Antibody Fv variants against a Micromonospora DNA-binding protein

The target is a DNA-binding protein from Micromonospora.

Target sequence: MRLVALSDIADMLGGVSRTRATEITNRATFPAPIDTVASGKVRVWDRAAVEAWIREHRPHQAQAVNPDEC

Starting Fv, numbered sequentially along each chain: VH: QVQLQQWGAGLLKPSETLSLTCAVYGGSVGSYDSSWIRQPPGKGLEWIGEIYRGGTTIYNPSLKSRVTMSVDTSKNQFSLKVSSVTAADTAVYFCARILESDEAMDVWGKGTTVTVSS VL: QSVLTQPPSASGTPGQRVSISCSGSSSDFAGRVVWWYQQLPGTAPKLLIFGNSLRPSGVPDRFSGSKSGTSASLAISGLRSEDEADYYCAALGGLGDTTVFGTGTKVTVL

Here is the predicted structure of the unmutated complex.
């Protein structure tokens, strides 16, 4: 299982700011974090779940993230 | 279909505060992020800022000290205030909704002409 | 603040193809998504292209967008008199927190 934090997600979204990444990851459709670290202050997600969400909701970003999955 | 209706005072004197309101029909202000954009006469579009559904704001740095945006979920509205206006603030002001799939503005209000007298 | 540069004008005859460039002044633009807006005279802007090349429902396929590195392009094929408008590109600027509009291009149909 590969984990990602908010800064990784910001990069996966095309280099958006932390503010925009926070707003996107708080949307009801966004995958729930699988764990928290640093006394609950840092959320972590499953990379595959985030990549799947991007493919479904931001298809132009999916082409940049997964250019060839065949 | 989501529609935006906007209003506010159109004629101001220097140093007054511009106040505009945008109402959301056919959707919820709490479900989308919102933005304000202006266009001076004969000129291009200038982004003023954005307010997220959770209340966080991001403003154009050139305007940040004078701009306030807010959301009123009970009225299904969002608003813009620009303090200490000058003739440079004369423009058509648009409200807009931000698309869920990226940061594009997919629904726009019809615009409100604001004139600041000299 | 980043600047997105467009030609001030472009023109064509009915049926021809017109292309409008959009160039970013910072290295960050290469990784940015570009949007295009059409503004008919006296009206609010309308989203024409998002995600570099995607068309919202109701936008004809004669409008196409593309992006390569530091430059994006909007093409209008089969030009019609109703396409006479101002066109703006847009992208996230700076640290990915602000929105920047291009300088705008007036398209005239001859």
């Amino acid at each position: 299982m590969r984990l990602v934090a908010l800064s990784d997600i910001a990069d996966m979204l095309g280099g958006v700011s932390r503010t925009r990444a926070t707003e996107i990851t708080n949307r009801a459709t966004f995958p729930a974090p699988i764990d928290t670290v640093a006394s609950g202050k840092v959320r972590v997600w499953d990379r595959a779940a985030v990549e799947a969400w991007i493919r479904e909701h931001r298809p132009h970003q999916a082409q940049a993230v997964n250019p060839d999955e065949c | 279909q989501v529609q935006l209706q906007q209003w506010g005072a159109g004629l101001l004197k220097p140093s007054e505060t511009l106040s505009l309101t945008c109402a959301v029909y056919g959707g919820s202000v709490g479900s989308y992020d919102s933005s304000w954009i202006r266009q001076p006469p004969g000129k291009g579009l200038e982004w003023i800022g954005e307010i997220y559904r959770g209340g966080t704001t991001i403003y154009n740095p050139s305007l940040k000290s004078r701009v306030t945006m807010s959301v009123d979920t009970s009225k299904n509205q969002f608003s813009l205030k620009v303090s200490s206006v000058t003739a440079a603030d004369t423009a058509v002001y648009f409200c807009a909704r931000i698309l869920e799939s990226d940061e594009a503005m997919d629904v726009w209000g019809k615009g409100t002409t604001v004139t600041v007298s000299s | 603040q980043s600047v997105l540069t467009q030609p001030p004008s472009a023109s064509g005859t009915p049926g021809q193809r017109v292309s409008i460039s959009c160039s970013g002044s910072s290295s960050d633009f290469a990784g940015r998504v570009v949007w295009w807006y059409q503004q008919l005279p006296g009206t609010a802007p309308k989203l024409l292209i998002f995600g570099n090349s995607l068309r919202p429902s109701g936008v004809p396929d004669r409008f196409s967008g593309s992006k390569s590195g530091t430059s994006a392009s909007l093409a209008i094929s089969g030009l019609r008199s109703e396409d006479e408008a101002d066109y703006y590109c847009a992208a996230l600027g700076g640290l990915g927190d602000t929105t920047v509009f291009g300088t705008g291009t007036k398209v005239t149909v001859l």

All structures and outcomes here come from computation, and none has been measured in an experiment.

For binding to the target, light-chain G31R is predicted to be strongly beneficial. The glycine in CDR-L1 only grazes target G14. Arginine rests against G14 and forms a salt bridge with target D11, while neighboring light-chain R32 gains a hydrogen bond to the backbone of target G15. A long, positive side chain seems to suit a site with an acid within reach. This variant becomes the incumbent, the best design so far and the base for the next swap.

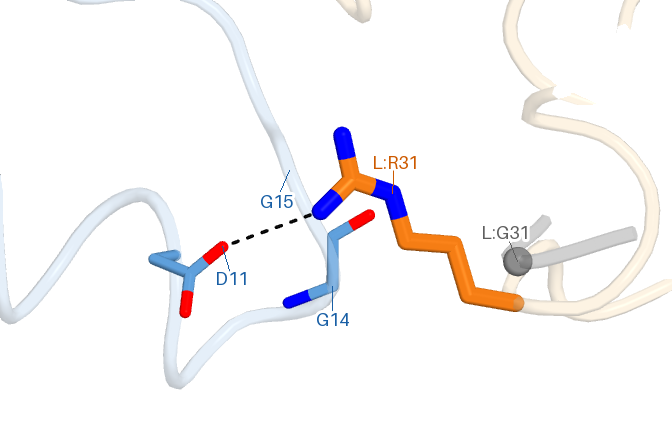
Light-chain G31R, with the old residue in gray, the new side chain in orange and target D11, G14 and G15 in blue. Throughout, dashed lines are the polar contacts of just the one model drawn; a bond that most other predictions lack is treated as absent in the text.

The variant with heavy-chain D102E is modelled as affinity-preserving. The aspartate in CDR-H3 lies against target H60. Glutamate, one methylene longer, keeps that contact and adds a hydrogen bond to the histidine, with no evident net benefit. The incumbent keeps D102.

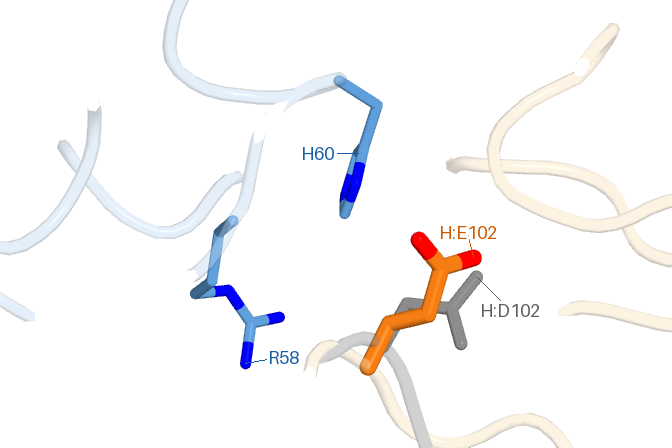
Heavy-chain D102E beside target R58 and H60.

For light-chain L92E, the predicted outcome is a loss of affinity. The leucine in CDR-L3 packs against target R20, and glutamate makes a salt bridge to it instead. The pose shifts: heavy-chain D102 leaves target H60, and among the new contacts heavy-chain S101 meets target H57 and heavy-chain E103 pairs with target R27. The added charge pairs may not repay the lost nonpolar packing, and L92 stays.

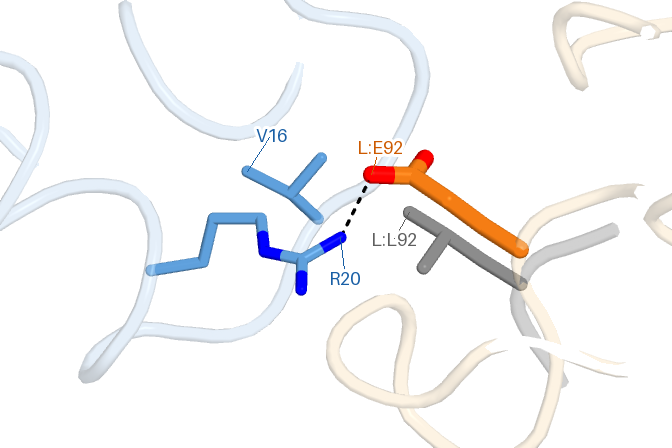
Light-chain L92E with target V16 and R20.

As for heavy-chain E100W, the binder is expected to end up binding far worse. The glutamate in CDR-H3 holds target R27 through a salt bridge and a backbone hydrogen bond. With tryptophan, the complex cannot be modelled reliably, so its contacts are unknown. Lost charge and added bulk are both plausible causes, and the swap is dropped.

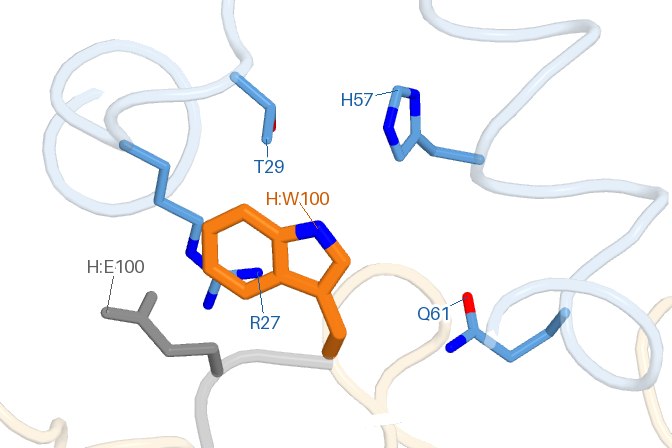
Heavy-chain E100W near target R27, T29, H57 and Q61.

Light-chain R31L leaves the Fv a weaker binder in the prediction. Leucine gives up the salt bridge to target D11 and only brushes target G14, although light-chain L95 gains a backbone hydrogen bond with target S17. Hydrophobic bulk apparently cannot stand in for arginine's reach and charge, so R31 stays.

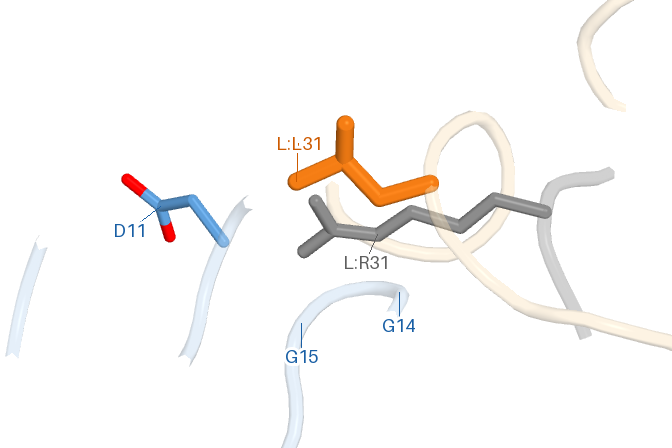
Light-chain R31L with target D11, G14 and G15.

After heavy-chain I58Y, the binder is predicted to bind much more loosely. The isoleucine in CDR-H2 sits against target T19, whereas the tyrosine variant has no dependable placement on the target. The ring may be too large for this spot, but there are no contacts to confirm that. The incumbent is unchanged.

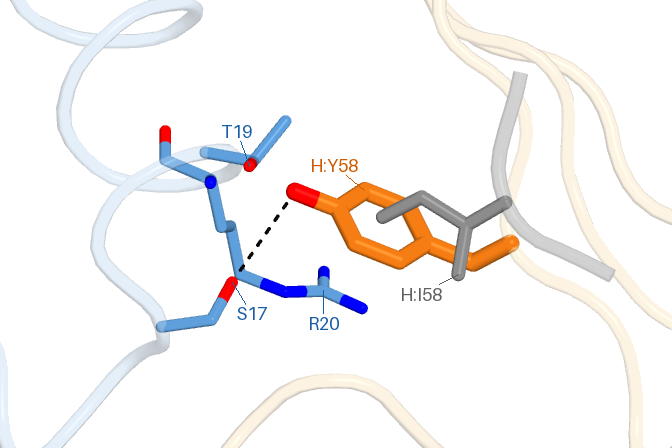
Heavy-chain I58Y beside target S17, T19 and R20.

Light-chain R31N is computed to be detrimental to binding. Asparagine loses the salt bridge to target D11 and scarcely reaches target G14, while heavy-chain R53 picks up a contact with target R27. Glycine, leucine and asparagine all trail arginine, which suggests that the position needs length, positive charge or both. The incumbent keeps R31.

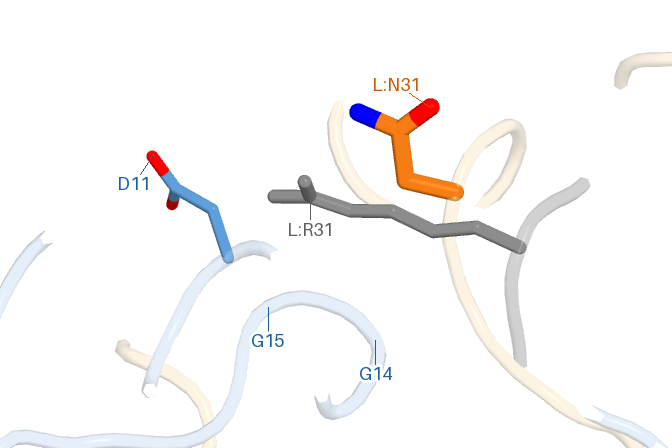
Light-chain R31N with target D11, G14 and G15.

The variant with heavy-chain E103F is modelled as sharply affinity-lowering. The glutamate in CDR-H3 lies against target R20 and forms a salt bridge with target R58. Phenylalanine yields no trustworthy structure of the complex. A ring with neither charge nor a polar group is probably a poor substitute for an acid between these arginines, and E103 stays.

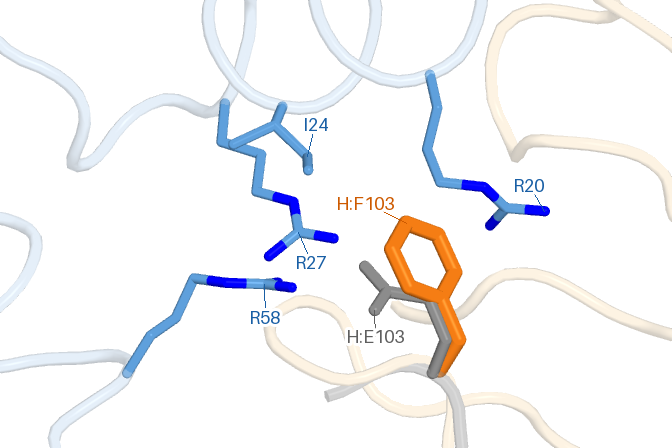
Heavy-chain E103F laid onto the earlier design's pose, with target R20, I24, R27 and R58.

For heavy-chain G54S, the predicted outcome is a gain of affinity. The glycine in CDR-H2 has no consistent contact with the target, while serine forms a hydrogen bond to target E23. A small hydroxyl donor is a natural partner for a carboxylate, which likely accounts for the gain. This variant becomes the incumbent, carrying light-chain R31 and heavy-chain S54.

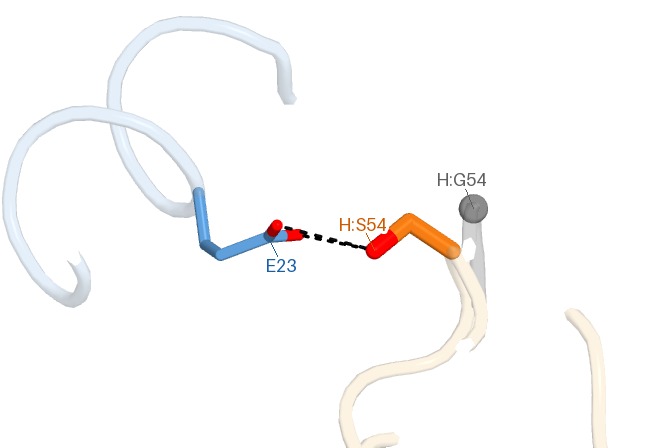
Heavy-chain G54S beside target E23.

As for light-chain L54W, the binder is expected to bind about as well as before. The leucine in CDR-L2 just skims target H60, and tryptophan spreads over target P59 and H60. Covering more of this patch seems to add little, so the swap is not kept.

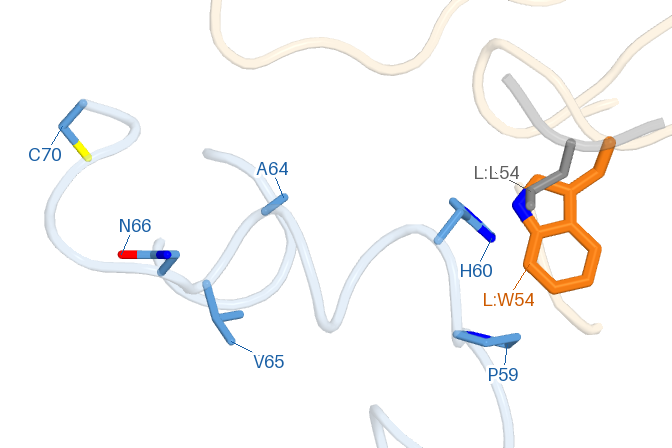
Light-chain L54W near target P59, H60, A64 and V65.

Heavy-chain E50Y leaves the Fv with weaker predicted binding. The glutamate in CDR-H2 forms a salt bridge with target R20, but tyrosine finds no lasting contact. Heavy-chain D33 and E103 now pair with R20, and D33 also sits near the like-charged target E23. Meanwhile R20 loses its hydrogen bonds with heavy-chain Y52 and light-chain G96, and its packing with light-chain L92. E50 appears to organize the site around this arginine, and it stays.

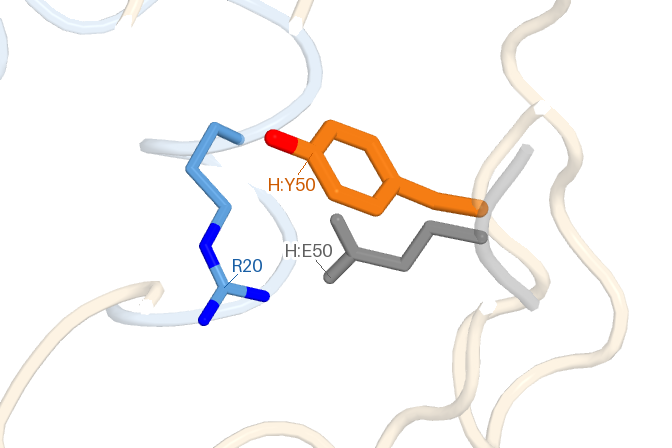
Heavy-chain E50Y beside target R20.

After light-chain R32N, the binder is predicted to bind more loosely. The arginine in CDR-L1 hydrogen-bonds to the backbone of target G14 and G15, while asparagine makes only glancing contact with G14. Asparagine can also donate hydrogen bonds, but it is probably too short to deliver them to this loop. The incumbent keeps R32.

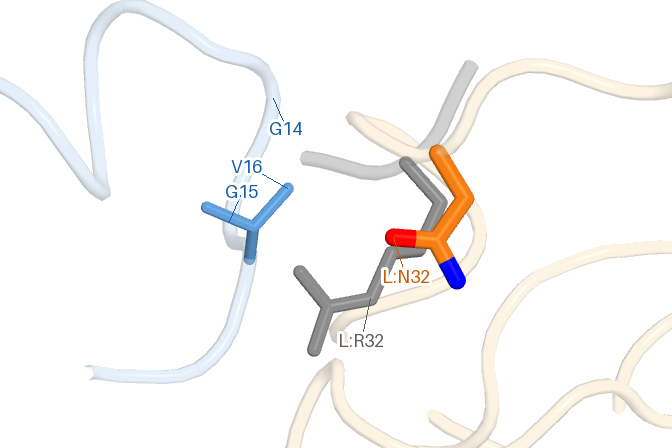
Light-chain R32N with target G14, G15 and V16.

For binding to the target, heavy-chain E103Y is predicted to be detrimental. Tyrosine lies against target V16, R20, I24 and R58, and a hydrogen bond replaces the salt bridge to R58. The hydroxyl may explain why it fares less badly than phenylalanine, yet the broader contact apparently does not make up for the missing charge. E103 stays.

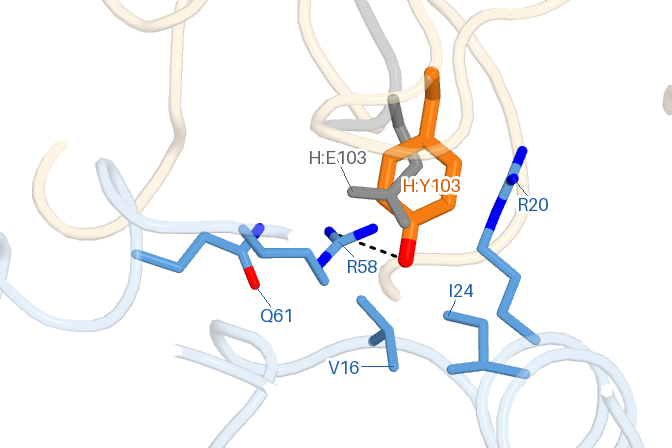
Heavy-chain E103Y among target V16, R20, I24 and R58.

The variant with light-chain L54K is modelled as affinity-preserving. Lysine settles against target H60, which leucine only skims. Neither a large aromatic nor a positive side chain moves the outcome, so the position looks tolerant. The incumbent is unchanged.

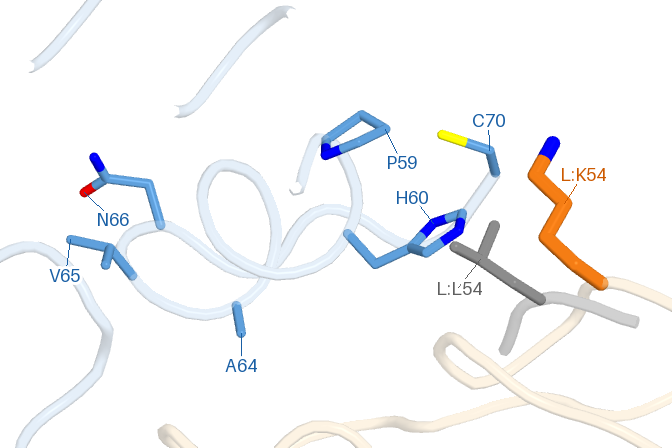
Light-chain L54K near target P59, H60, A64 and V65.

For heavy-chain E103D, the predicted outcome is essentially no change in affinity. Aspartate keeps the salt bridge to target R58 and turns the packing on target R20 into a salt bridge, while heavy-chain E100 gains a backbone hydrogen bond to R58. Set beside the aromatic swaps, this suggests that negative charge matters more here than exact length. The incumbent retains E103.

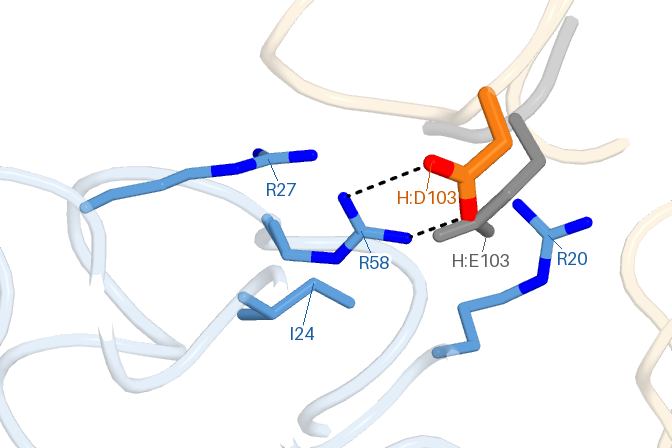
Heavy-chain E103D with target R20, I24, R27 and R58.

As for light-chain V33Y, modelled binding ends up about where it was. The valine in CDR-L1 rests on target H60, and tyrosine extends the contact to target Q61. Light-chain R31 also loses its salt bridge to target D11. These changes may offset each other, though the contacts do not settle that. The swap is not kept.

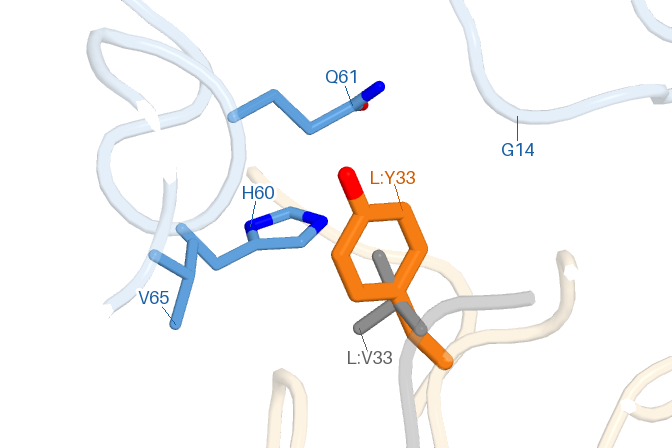
Light-chain V33Y near target G14, H60, Q61 and V65.

Heavy-chain Y52F leaves the Fv a stronger binder in the prediction. The tyrosine in CDR-H2 lies against target R20 and E23 and hydrogen-bonds to R20. Phenylalanine keeps the packing and loses the hydrogen bond, so the contacts alone do not explain the gain. Possibly the hydroxyl costs more to strip of water than its bond returns. This variant becomes the incumbent.

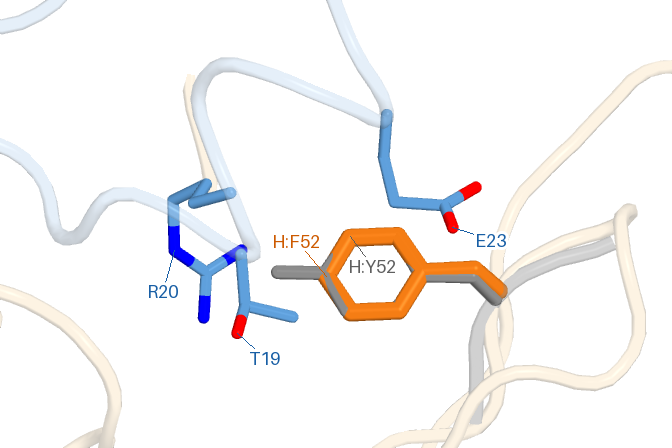
Heavy-chain Y52F with target T19, R20 and E23.

After light-chain V33Y, now made on the incumbent carrying heavy-chain F52, the binder is expected to bind much as before. Tyrosine again adds target Q61 to valine's contact with target H60, this time with no loss elsewhere. The extra contact therefore seems worth little in itself, and V33 stays.

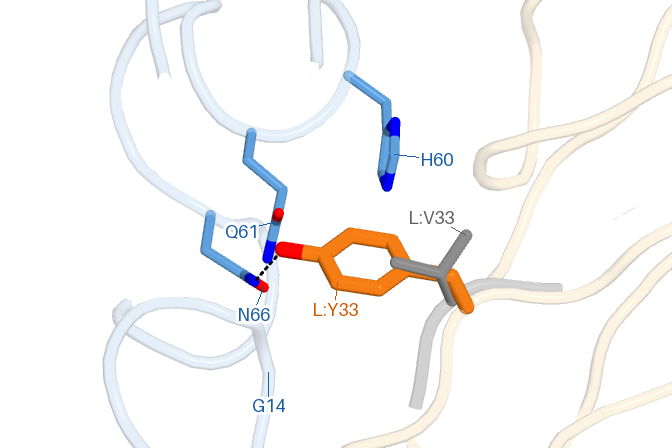
Light-chain V33Y near target G14, H60, Q61 and N66.

The best design overall combines light-chain G31R with heavy-chain G54S and Y52F. It is predicted to bind far better than the start, and its interface is modelled with confidence.

Final sequence: VH: QVQLQQWGAGLLKPSETLSLTCAVYGGSVGSYDSSWIRQPPGKGLEWIGEIFRSGTTIYNPSLKSRVTMSVDTSKNQFSLKVSSVTAADTAVYFCARILESDEAMDVWGKGTTVTVSS VL: QSVLTQPPSASGTPGQRVSISCSGSSSDFARRVVWWYQQLPGTAPKLLIFGNSLRPSGVPDRFSGSKSGTSASLAISGLRSEDEADYYCAALGGLGDTTVFGTGTKVTVL

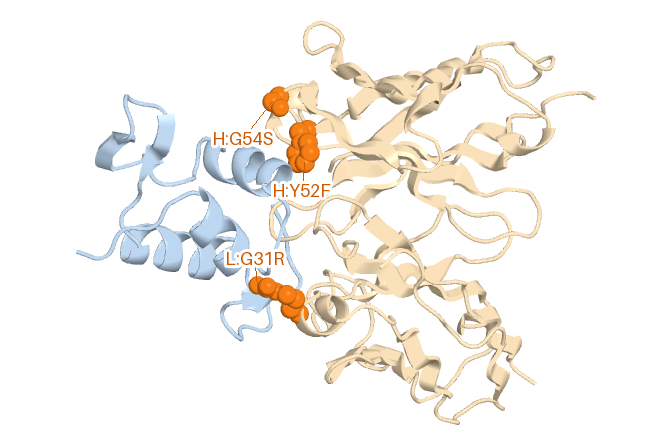
The whole final complex, with the target in pale blue, the binder in pale orange and the side chains that differ from the start as orange spheres.

Against this target, the predictions favor heavy-chain acids facing the target's arginines: E50 for R20, E100 for R27, and glutamate or aspartate at 103 for R58. Beside these charges they favor nonpolar packing, with heavy-chain F52 on target R20 and E23, light-chain L92 on target R20, and heavy-chain I58 on target T19. A small hydrogen-bond donor, serine, is preferred to glycine at heavy-chain 54 opposite target E23. In CDR-L1 they favor long, positive side chains, with light-chain R31 reaching target D11 and light-chain R32 reaching the backbone of target G14 and G15.

The predictions disfavor aromatic rings in place of those acids or of heavy-chain I58, shorter neutral residues in place of the light-chain arginines, and glutamate at light-chain 92, even though it makes a salt bridge. They are largely indifferent to the swaps tried around target H60, at heavy-chain 102 and light-chain 33 and 54, where added contact brings no clear gain in computed affinity.